Student: The target is acylphosphatase: MAQKTIRAVVSGRVQGVCFRAYTREAALRYGVKGWVRNLPDGSVEALVSGDADRVERMIAWLHQGPPSSRVSRVTLEEIEPPDEQFTAFEIRYW

The starting binder is a nanobody: AVQLQASGGGFVQPGGSLRLSCAASGFTFSEYTMGWFRQAPGKEREFVSAIFWRGGVTFYADSVKGRFTISRDNSKNTVYLQMNSLRAEDTATYYCARRNPRSYGLLDSESSYDVWGQGTQVTVSS

The predicted pose of the binder on its target:
């Protein structure tokens, strides 16, 4: 199964709505690893890594977001996996 | 050479159906997001649909949602567009395109796509 790593920036009403917690829950459900964090401009950034079919499910989820959110835009970039191997999906504050 | 060849266009009555095909060569097809765009005479090219690497995730413009279905067959290096319930406003040249994975952008922006097919004409008329 091909491995994919993507960087997503999710814009809209996406902070203050538990977006990061729901993203981590979705990542565990779909079986992908990486991290999610809030950005200073009000968006949410996620790095998602795993099998291509599972990463696809996360991409669809990020376009929907949790019930209280309003996702207006998702900007995507495929990237080289970082040297660090992910063992979990984490909420980051840095 | 990297190439995309779209086919399957034609003349059809309103309410009819067509299936477009886009054959890809010169690159590892299964690693790329693929899209369909269309351009009517005198109008800007507009996004129709996109499909991710394994075909499990698809996106549609609002104007075609529920009527068009994008699919892919990675064993045949081909992306398809099934167009049902065709209307006069669907008349256009339809282009398939390959998304640049290094592009940081929106799926419905034509600037995110780096390879374009020649197009196939769809004409919906009584």
């Amino acid at each position: 199964m091909a491995q994919k790593t993507i960087r997503a920036v999710v814009s809209g009403r996406v902070q203050g709505v538990c977006f990061r917690a729901y993203t981590r829950e979705a990542a565990l459900r779909y079986g992908v690893k990486g991290w999610v964090r809030n950005l200073p401009d009000g968006s949410v950034e996620a790095l998602v890594s795993g099998d291509a079919d599972r990463v696809e499910r996360m991409i669809a989820w990020l376009h929907q977001g949790p019930p209280s959110s309003r996702v207006s835009r998702v900007t995507l970039e495929e990237i080289e996996p970082p040297d660090e191997q992910f063992t979990a999906f984490e909420i980051r504050y840095w | 050479a990297v190439q995309l060849q779209a086919s399957g266009g034609g003349f059809v009555q309103p309410g009819g159906s067509l299936r477009l095909s886009c054959a890809a060569s010169g690159f590892t097809f299964s690693e790329y997001t693929m899209g369909w765009f269309r351009q009517a005479p005198g109008k800007e090219r507009e996004f129709v649909s996109a499909i991710f690497w394994r075909g499990g995730v698809t996106f549609y413009a609002d104007s075609v949602k529920g009527r068009f279905t994008i699919s892919r067959d990675n064993s045949k290096n081909t992306v398809y567009l099934q167009m049902n319930s065709l209307r006069a406003e669907d008349t256009a040249t339809y282009y398939c395109a390959r998304r640049n994975p290094r592009s940081y952008g929106l799926l419905d922006s034509e600037s995110s796509y780096d390879v374009w097919g020649q197009g196939t004409q769809v004409t919906v008329s009584s």

How does it sit?

Tutor: It lies across a target helix and the neighboring strands. Every structure and verdict on binding here is computed, not measured. Numbering is sequential along each chain, with no antibody scheme.

In CDR2, F52, W53, R54, V57 and F59 cover the target helix from A52 to H63, and the loop's backbone hydrogen-bonds to target E56. CDR3 follows a strand, with P101 and G105 pairing backbones with target E78 and L76. In CDR1, E31 makes a backbone hydrogen bond to target K4.

Student: What do E31D, Y104T and L106S do together?

Tutor: Predicted affinity rises, and this mutant becomes the incumbent. Y104 lay against target V9 and T75, whereas the smaller threonine meets target E77. D31 keeps the bond to target K4, and serine, like leucine, only grazes the strand. No single substitution can take the credit.

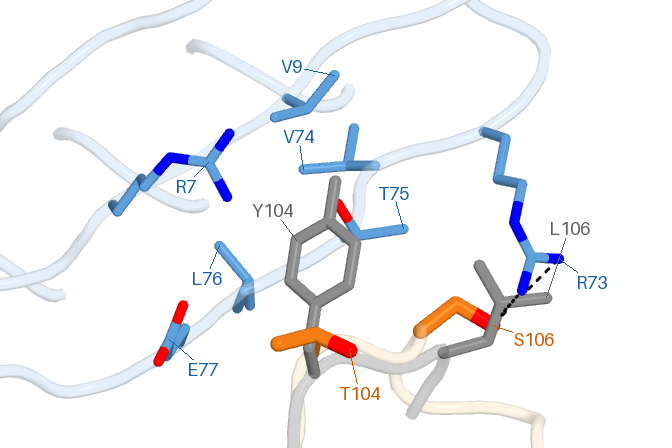
Y104T and L106S near target V9, T75 and E77, with old side chains gray, new ones orange and target residues blue. Each close-up shows one of several predicted models, with close polar atoms joined by dashes; a bond that most other predictions lack is treated as absent in the text.

Student: What about W53K, V57I and S106R?

Tutor: The predicted effect is strongly negative, and no reliable pose emerges. W53 had spanned target K4, I6, A52, V55, E56 and I59. Losing that broad contact could be responsible, though three residues change at once.

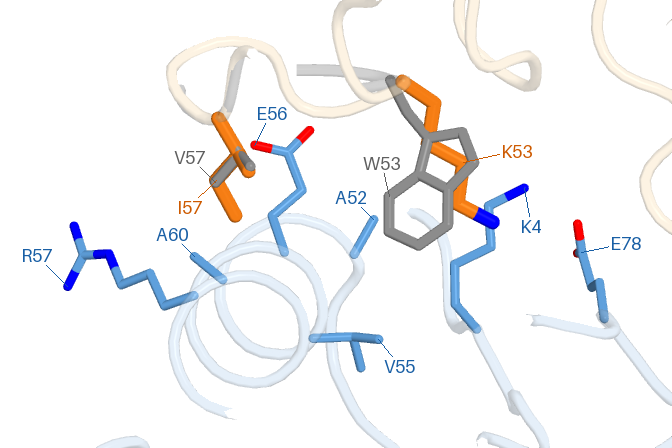
W53K and V57I laid onto the incumbent's pose, near target K4, E56 and A60.

Student: And F59Y, T104Y and S106L?

Tutor: This is a poorer predicted binder. The pose shifts: binder residue 59 moves from target H63 to T75, Y104 lies along target E78 to P81, and L106 meets target E77. Salt bridges appear elsewhere, but F52 loses target I59 and W53 loses target I6, perhaps a costly trade.

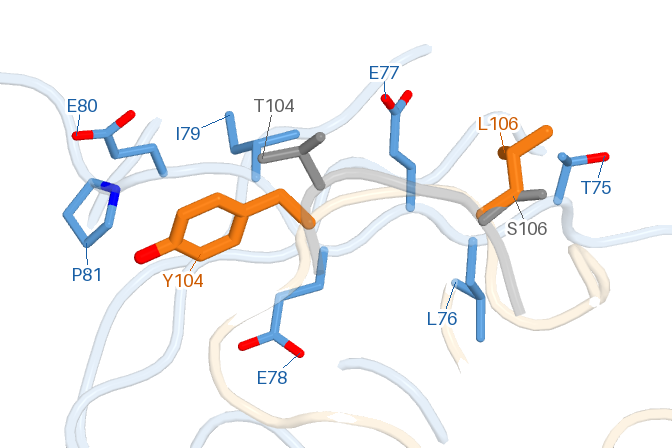
T104Y and S106L beside target E77 to P81, with the incumbent laid onto the new pose.

Student: What does D108N do?

Tutor: The modelled interface deteriorates sharply. Neither residue holds a steady contact with the target, yet W53 loses its backbone bond to target E56, and binder R54 leaves target D53. The effect seems indirect, and the contacts do not explain its size.

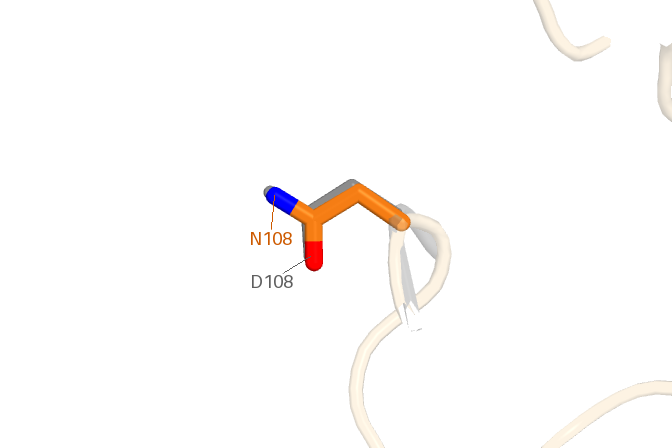
D108N, with the incumbent laid onto the new pose and no target residue close enough to draw.

Student: How about R54S in CDR2?

Tutor: It is predicted to stabilize the complex and is carried forward. Arginine rested against target A52, D53 and E56. Serine keeps the D53 contact and the backbone bond to E56, and adds another hydrogen bond to that glutamate, although binder W53 loses its own. A short hydroxyl may suit this carboxylate better than a long, flexible cation.

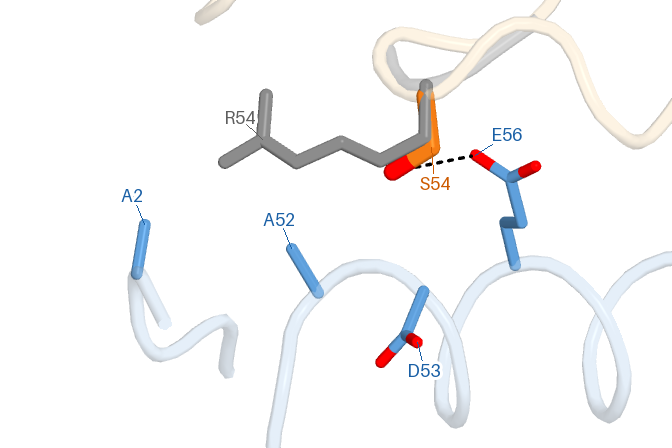
R54S beside target A52, D53 and E56.

Student: What happens with W53K alone?

Tutor: Predicted affinity falls steeply, and the binder cannot be placed with confidence. Tryptophan covered a patch including target I6, A52 and I59. A slender, charged lysine probably cannot replace a broad ring against those nonpolar groups.

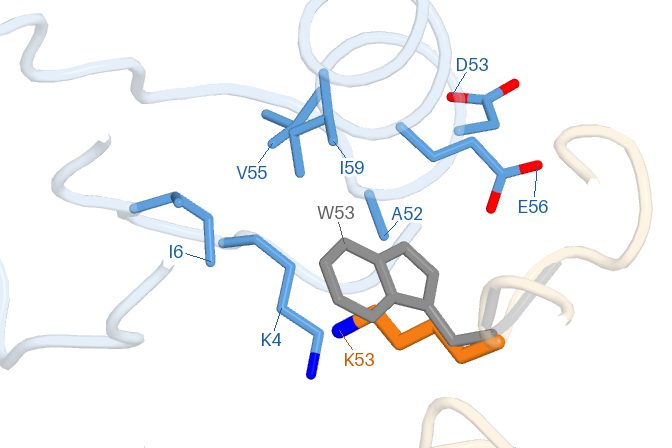
W53K laid onto the incumbent's pose, near target I6, A52 and I59.

Student: And T33I in CDR1?

Tutor: The modelled interface improves greatly, making this the incumbent. Neither side chain steadily touches the target. However, W53 gains contact with target V55 and recovers its backbone bond to E56, while its bond to target A52 and binder V57's bond to E56 disappear. Isoleucine may support CDR2 from within the nanobody, but that is an inference.

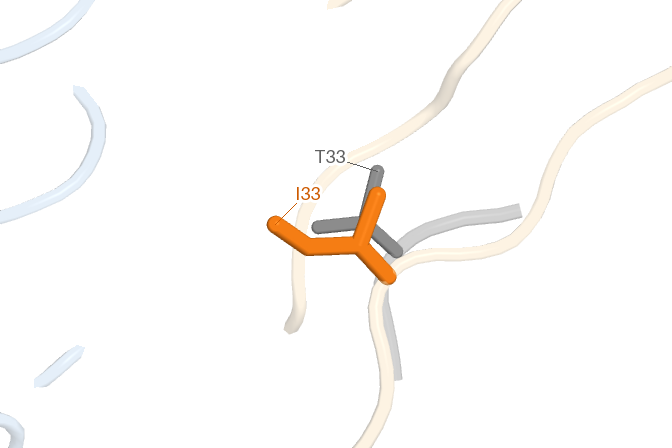
T33I, with no target residue close enough to draw.

Student: How does W53E fare?

Tutor: It is predicted to destabilize the complex severely, leaving no dependable pose. Glutamate removes the ring from target I6, V55 and I59, and would presumably bring a negative charge close to target E56.

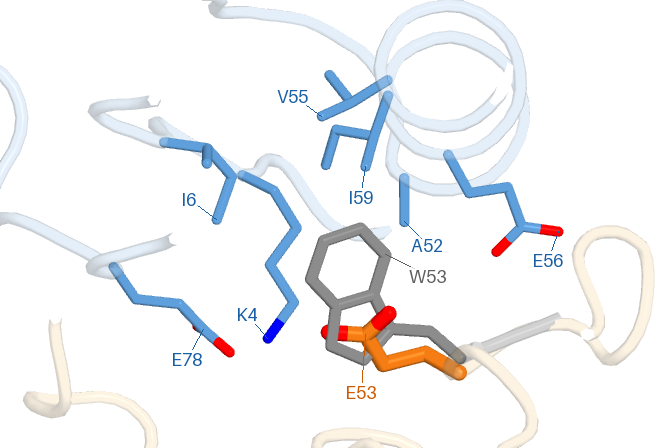
W53E laid onto the incumbent's pose, near target I6, V55, E56 and I59.

Student: What of W53I, S103D and G105N?

Tutor: This mutant is a far poorer predicted binder, with no trustworthy placement. Isoleucine may be too small to fill tryptophan's space. S103 lay near acidic target E77, an awkward neighbor for aspartate, and G105 paired backbones with target L76. Any of the three could contribute.

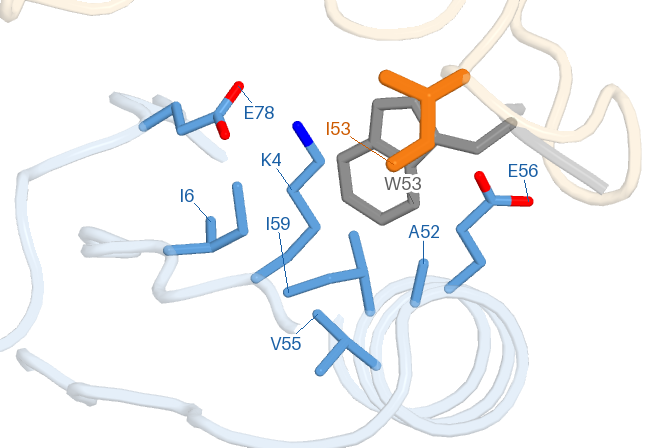
W53I near target I6, V55 and I59.

Student: What does the binder's G55V do?

Tutor: Predicted affinity falls a long way. Glycine only brushed target E56, while valine presses against target D53, E56 and R57. Meanwhile binder S54, V57 and F59 each lose a helix contact, suggesting that the added bulk disturbs the loop's fit.

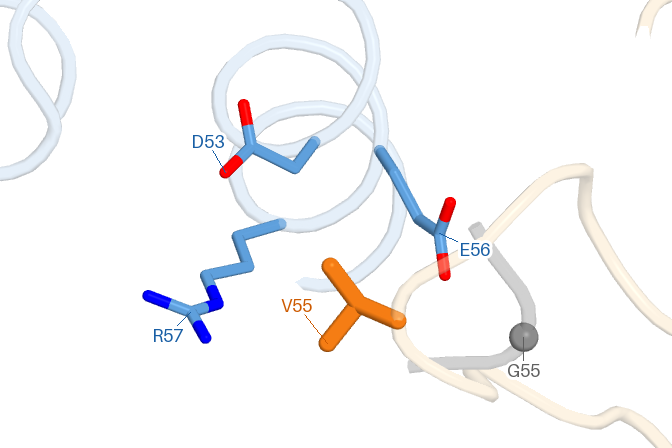
G55V beside target D53, E56 and R57.

Student: And W53K, now with I33 in place?

Tutor: The predicted effect is again strongly negative. The ring's contacts from target K4 to I59 give way to no convincing pose, so binder I33 apparently cannot compensate.

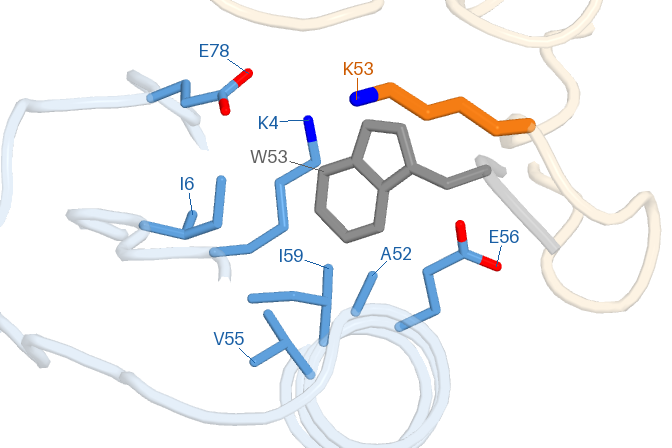
W53K near target K4, I6, E56 and I59.

Student: What about S103R in CDR3?

Tutor: Predicted affinity is essentially unchanged, and the incumbent stays. Both residues merely skim target L76 and E77, so the new charge finds no salt bridge. Neighboring binder T104 swaps packing against E77 for a hydrogen bond.

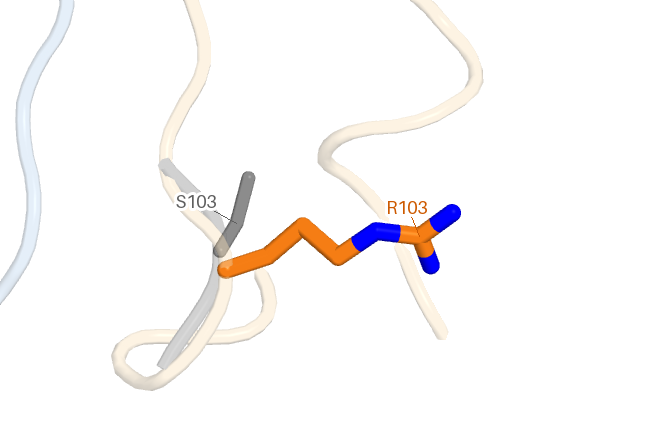
S103R, with no target residue close enough to draw.

Student: How do F52H, G56N and V57K fare together?

Tutor: The modelled interface deteriorates badly, and the pose becomes uncertain. F52 had lain against target E56, I59 and L76, G56 had bonded to E56, and binder V57 had rested on the helix. More polar side chains and the loss of a flexible glycine might each hurt; their effects cannot be separated.

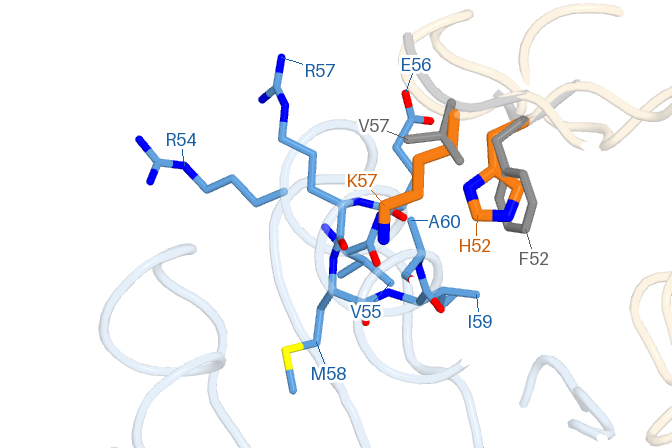
F52H and V57K laid onto the incumbent's pose, near target E56, R57, I59 and A60.

Student: And reverting with D31E?

Tutor: The predicted effect is neutral, so D31 remains. Binder S54 loses its contact with target D53, but the bond to target K4 survives. That bond uses the backbone, which may be why side-chain length matters little.

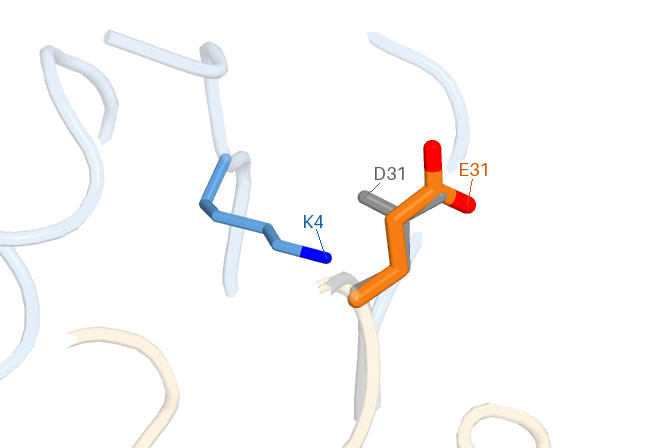
D31E beside target K4.

Student: What does S54Y do?

Tutor: It gives a much poorer predicted binder. Tyrosine reaches target M1, A52 and D53 but surrenders both of serine's hydrogen bonds to target E56. Arginine, also large, kept the backbone bond, so losing that anchor is a likelier cause than size alone.

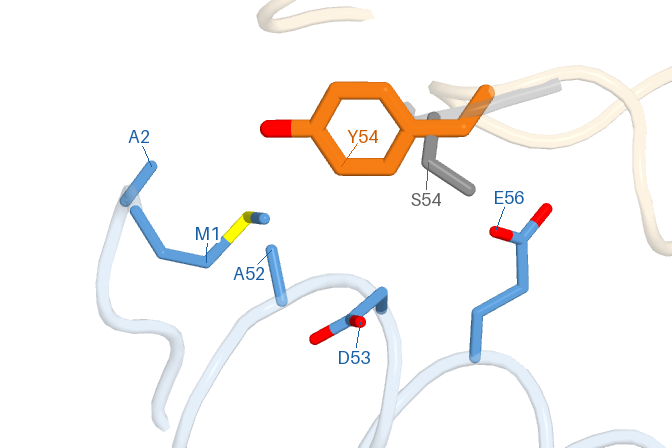
S54Y near target M1, A52, D53 and E56.

Student: How about P101R?

Tutor: Predicted affinity holds about level, and proline stays. Arginine forms a salt bridge with target E78, but loses the backbone pairing there and approaches positively charged target K4. Gain and cost plausibly cancel.

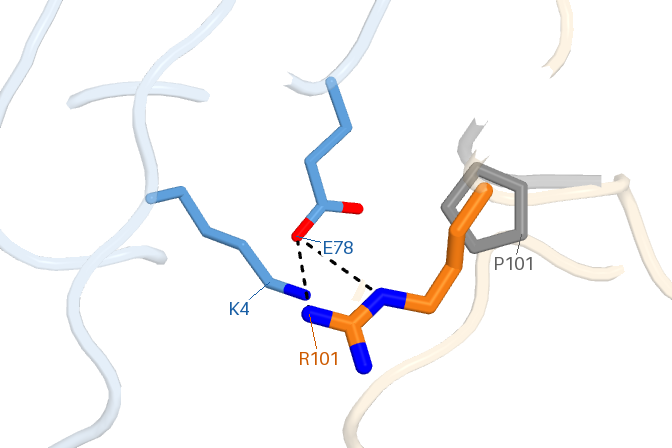
P101R near target K4 and E78.

Student: And V57W, R102Y and S106T?

Tutor: Together they are predicted to destabilize the complex. Tryptophan leaves valine's contacts with target E56 and R57 and covers A60 and H63, both of which binder F59 loses, so the rings may compete. T106 settles against target R73 and T75, while binder residue 102 stays peripheral. The blame cannot be assigned to one substitution.

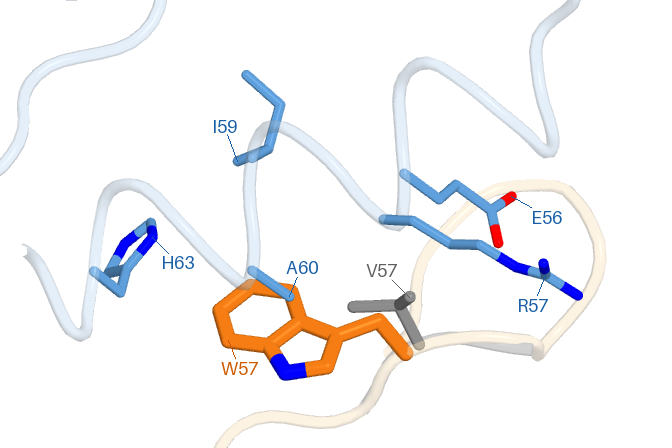
V57W beside target E56, R57, A60 and H63.

Student: What about W53Q, V57I and S106A?

Tutor: Predicted affinity falls sharply, with no credible pose. Binder V57 touched the helix and S106 hardly reached the strand. Removing tryptophan from its nonpolar patch is the likeliest cause, given the single substitutions there, though it is not isolated here.

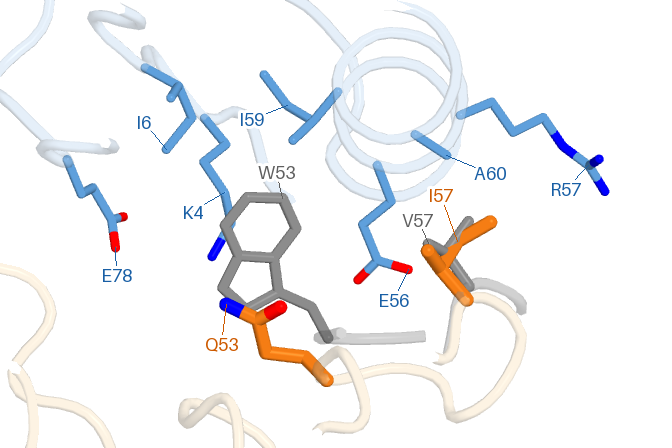
W53Q and V57I near target I6, E56, I59 and A60.

Student: What does L107I do?

Tutor: The modelled interface is about as good as before, and leucine is retained. Isoleucine gives up the contact with target L76 and just brushes H63 and V74, while binder F59 loses target A60. The contacts do not explain why this costs so little.

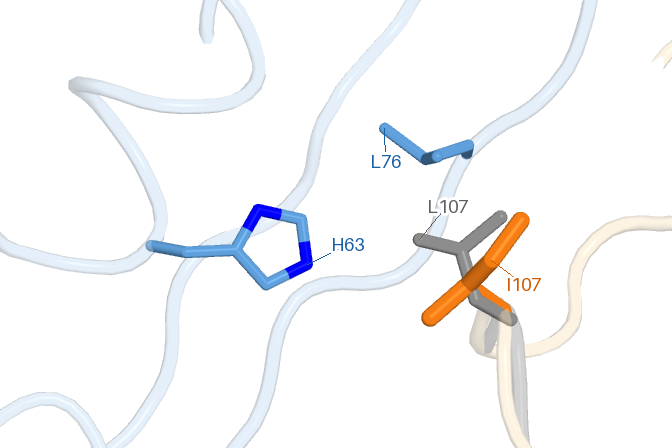
L107I near target H63 and L76.

Student: Which design comes out best overall?

Tutor: The incumbent carrying E31D, T33I, R54S, Y104T and L106S, a far better predicted binder than the start: AVQLQASGGGFVQPGGSLRLSCAASGFTFSDYIMGWFRQAPGKEREFVSAIFWSGGVTFYADSVKGRFTISRDNSKNTVYLQMNSLRAEDTATYYCARRNPRSTGSLDSESSYDVWGQGTQVTVSS

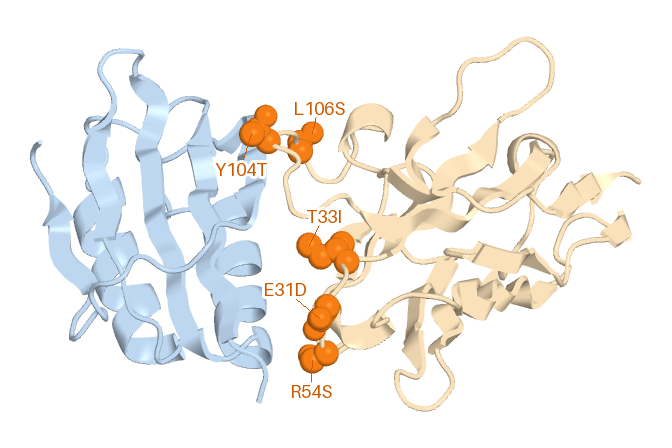
The whole final complex, with the target pale blue, the binder pale orange and side chains that differ from the start as orange spheres.

Student: What does this target want from a binder?

Tutor: The predictions favor a CDR2 fitted closely to the helix. The clearest preference is a broad aromatic W53 over target I6, V55 and I59, since every mutant replacing it loses a reliable pose. They also favor a small hydrogen-bonding S54 facing target E56, followed by glycine at binder position 55. Nonpolar F52, V57 and F59 complete that face of the binder, though none is varied alone. Away from direct contact, isoleucine is strongly preferred to threonine at binder position 33.

In CDR3, the favored design pairs backbones with target L76 and E78, and the single substitutions at binder positions 101, 103 and 107 are tolerated. The predictions argue against bulky replacements for S54 or G55, against exchanging D108 for asparagine, and against assuming that an extra contact or salt bridge will help.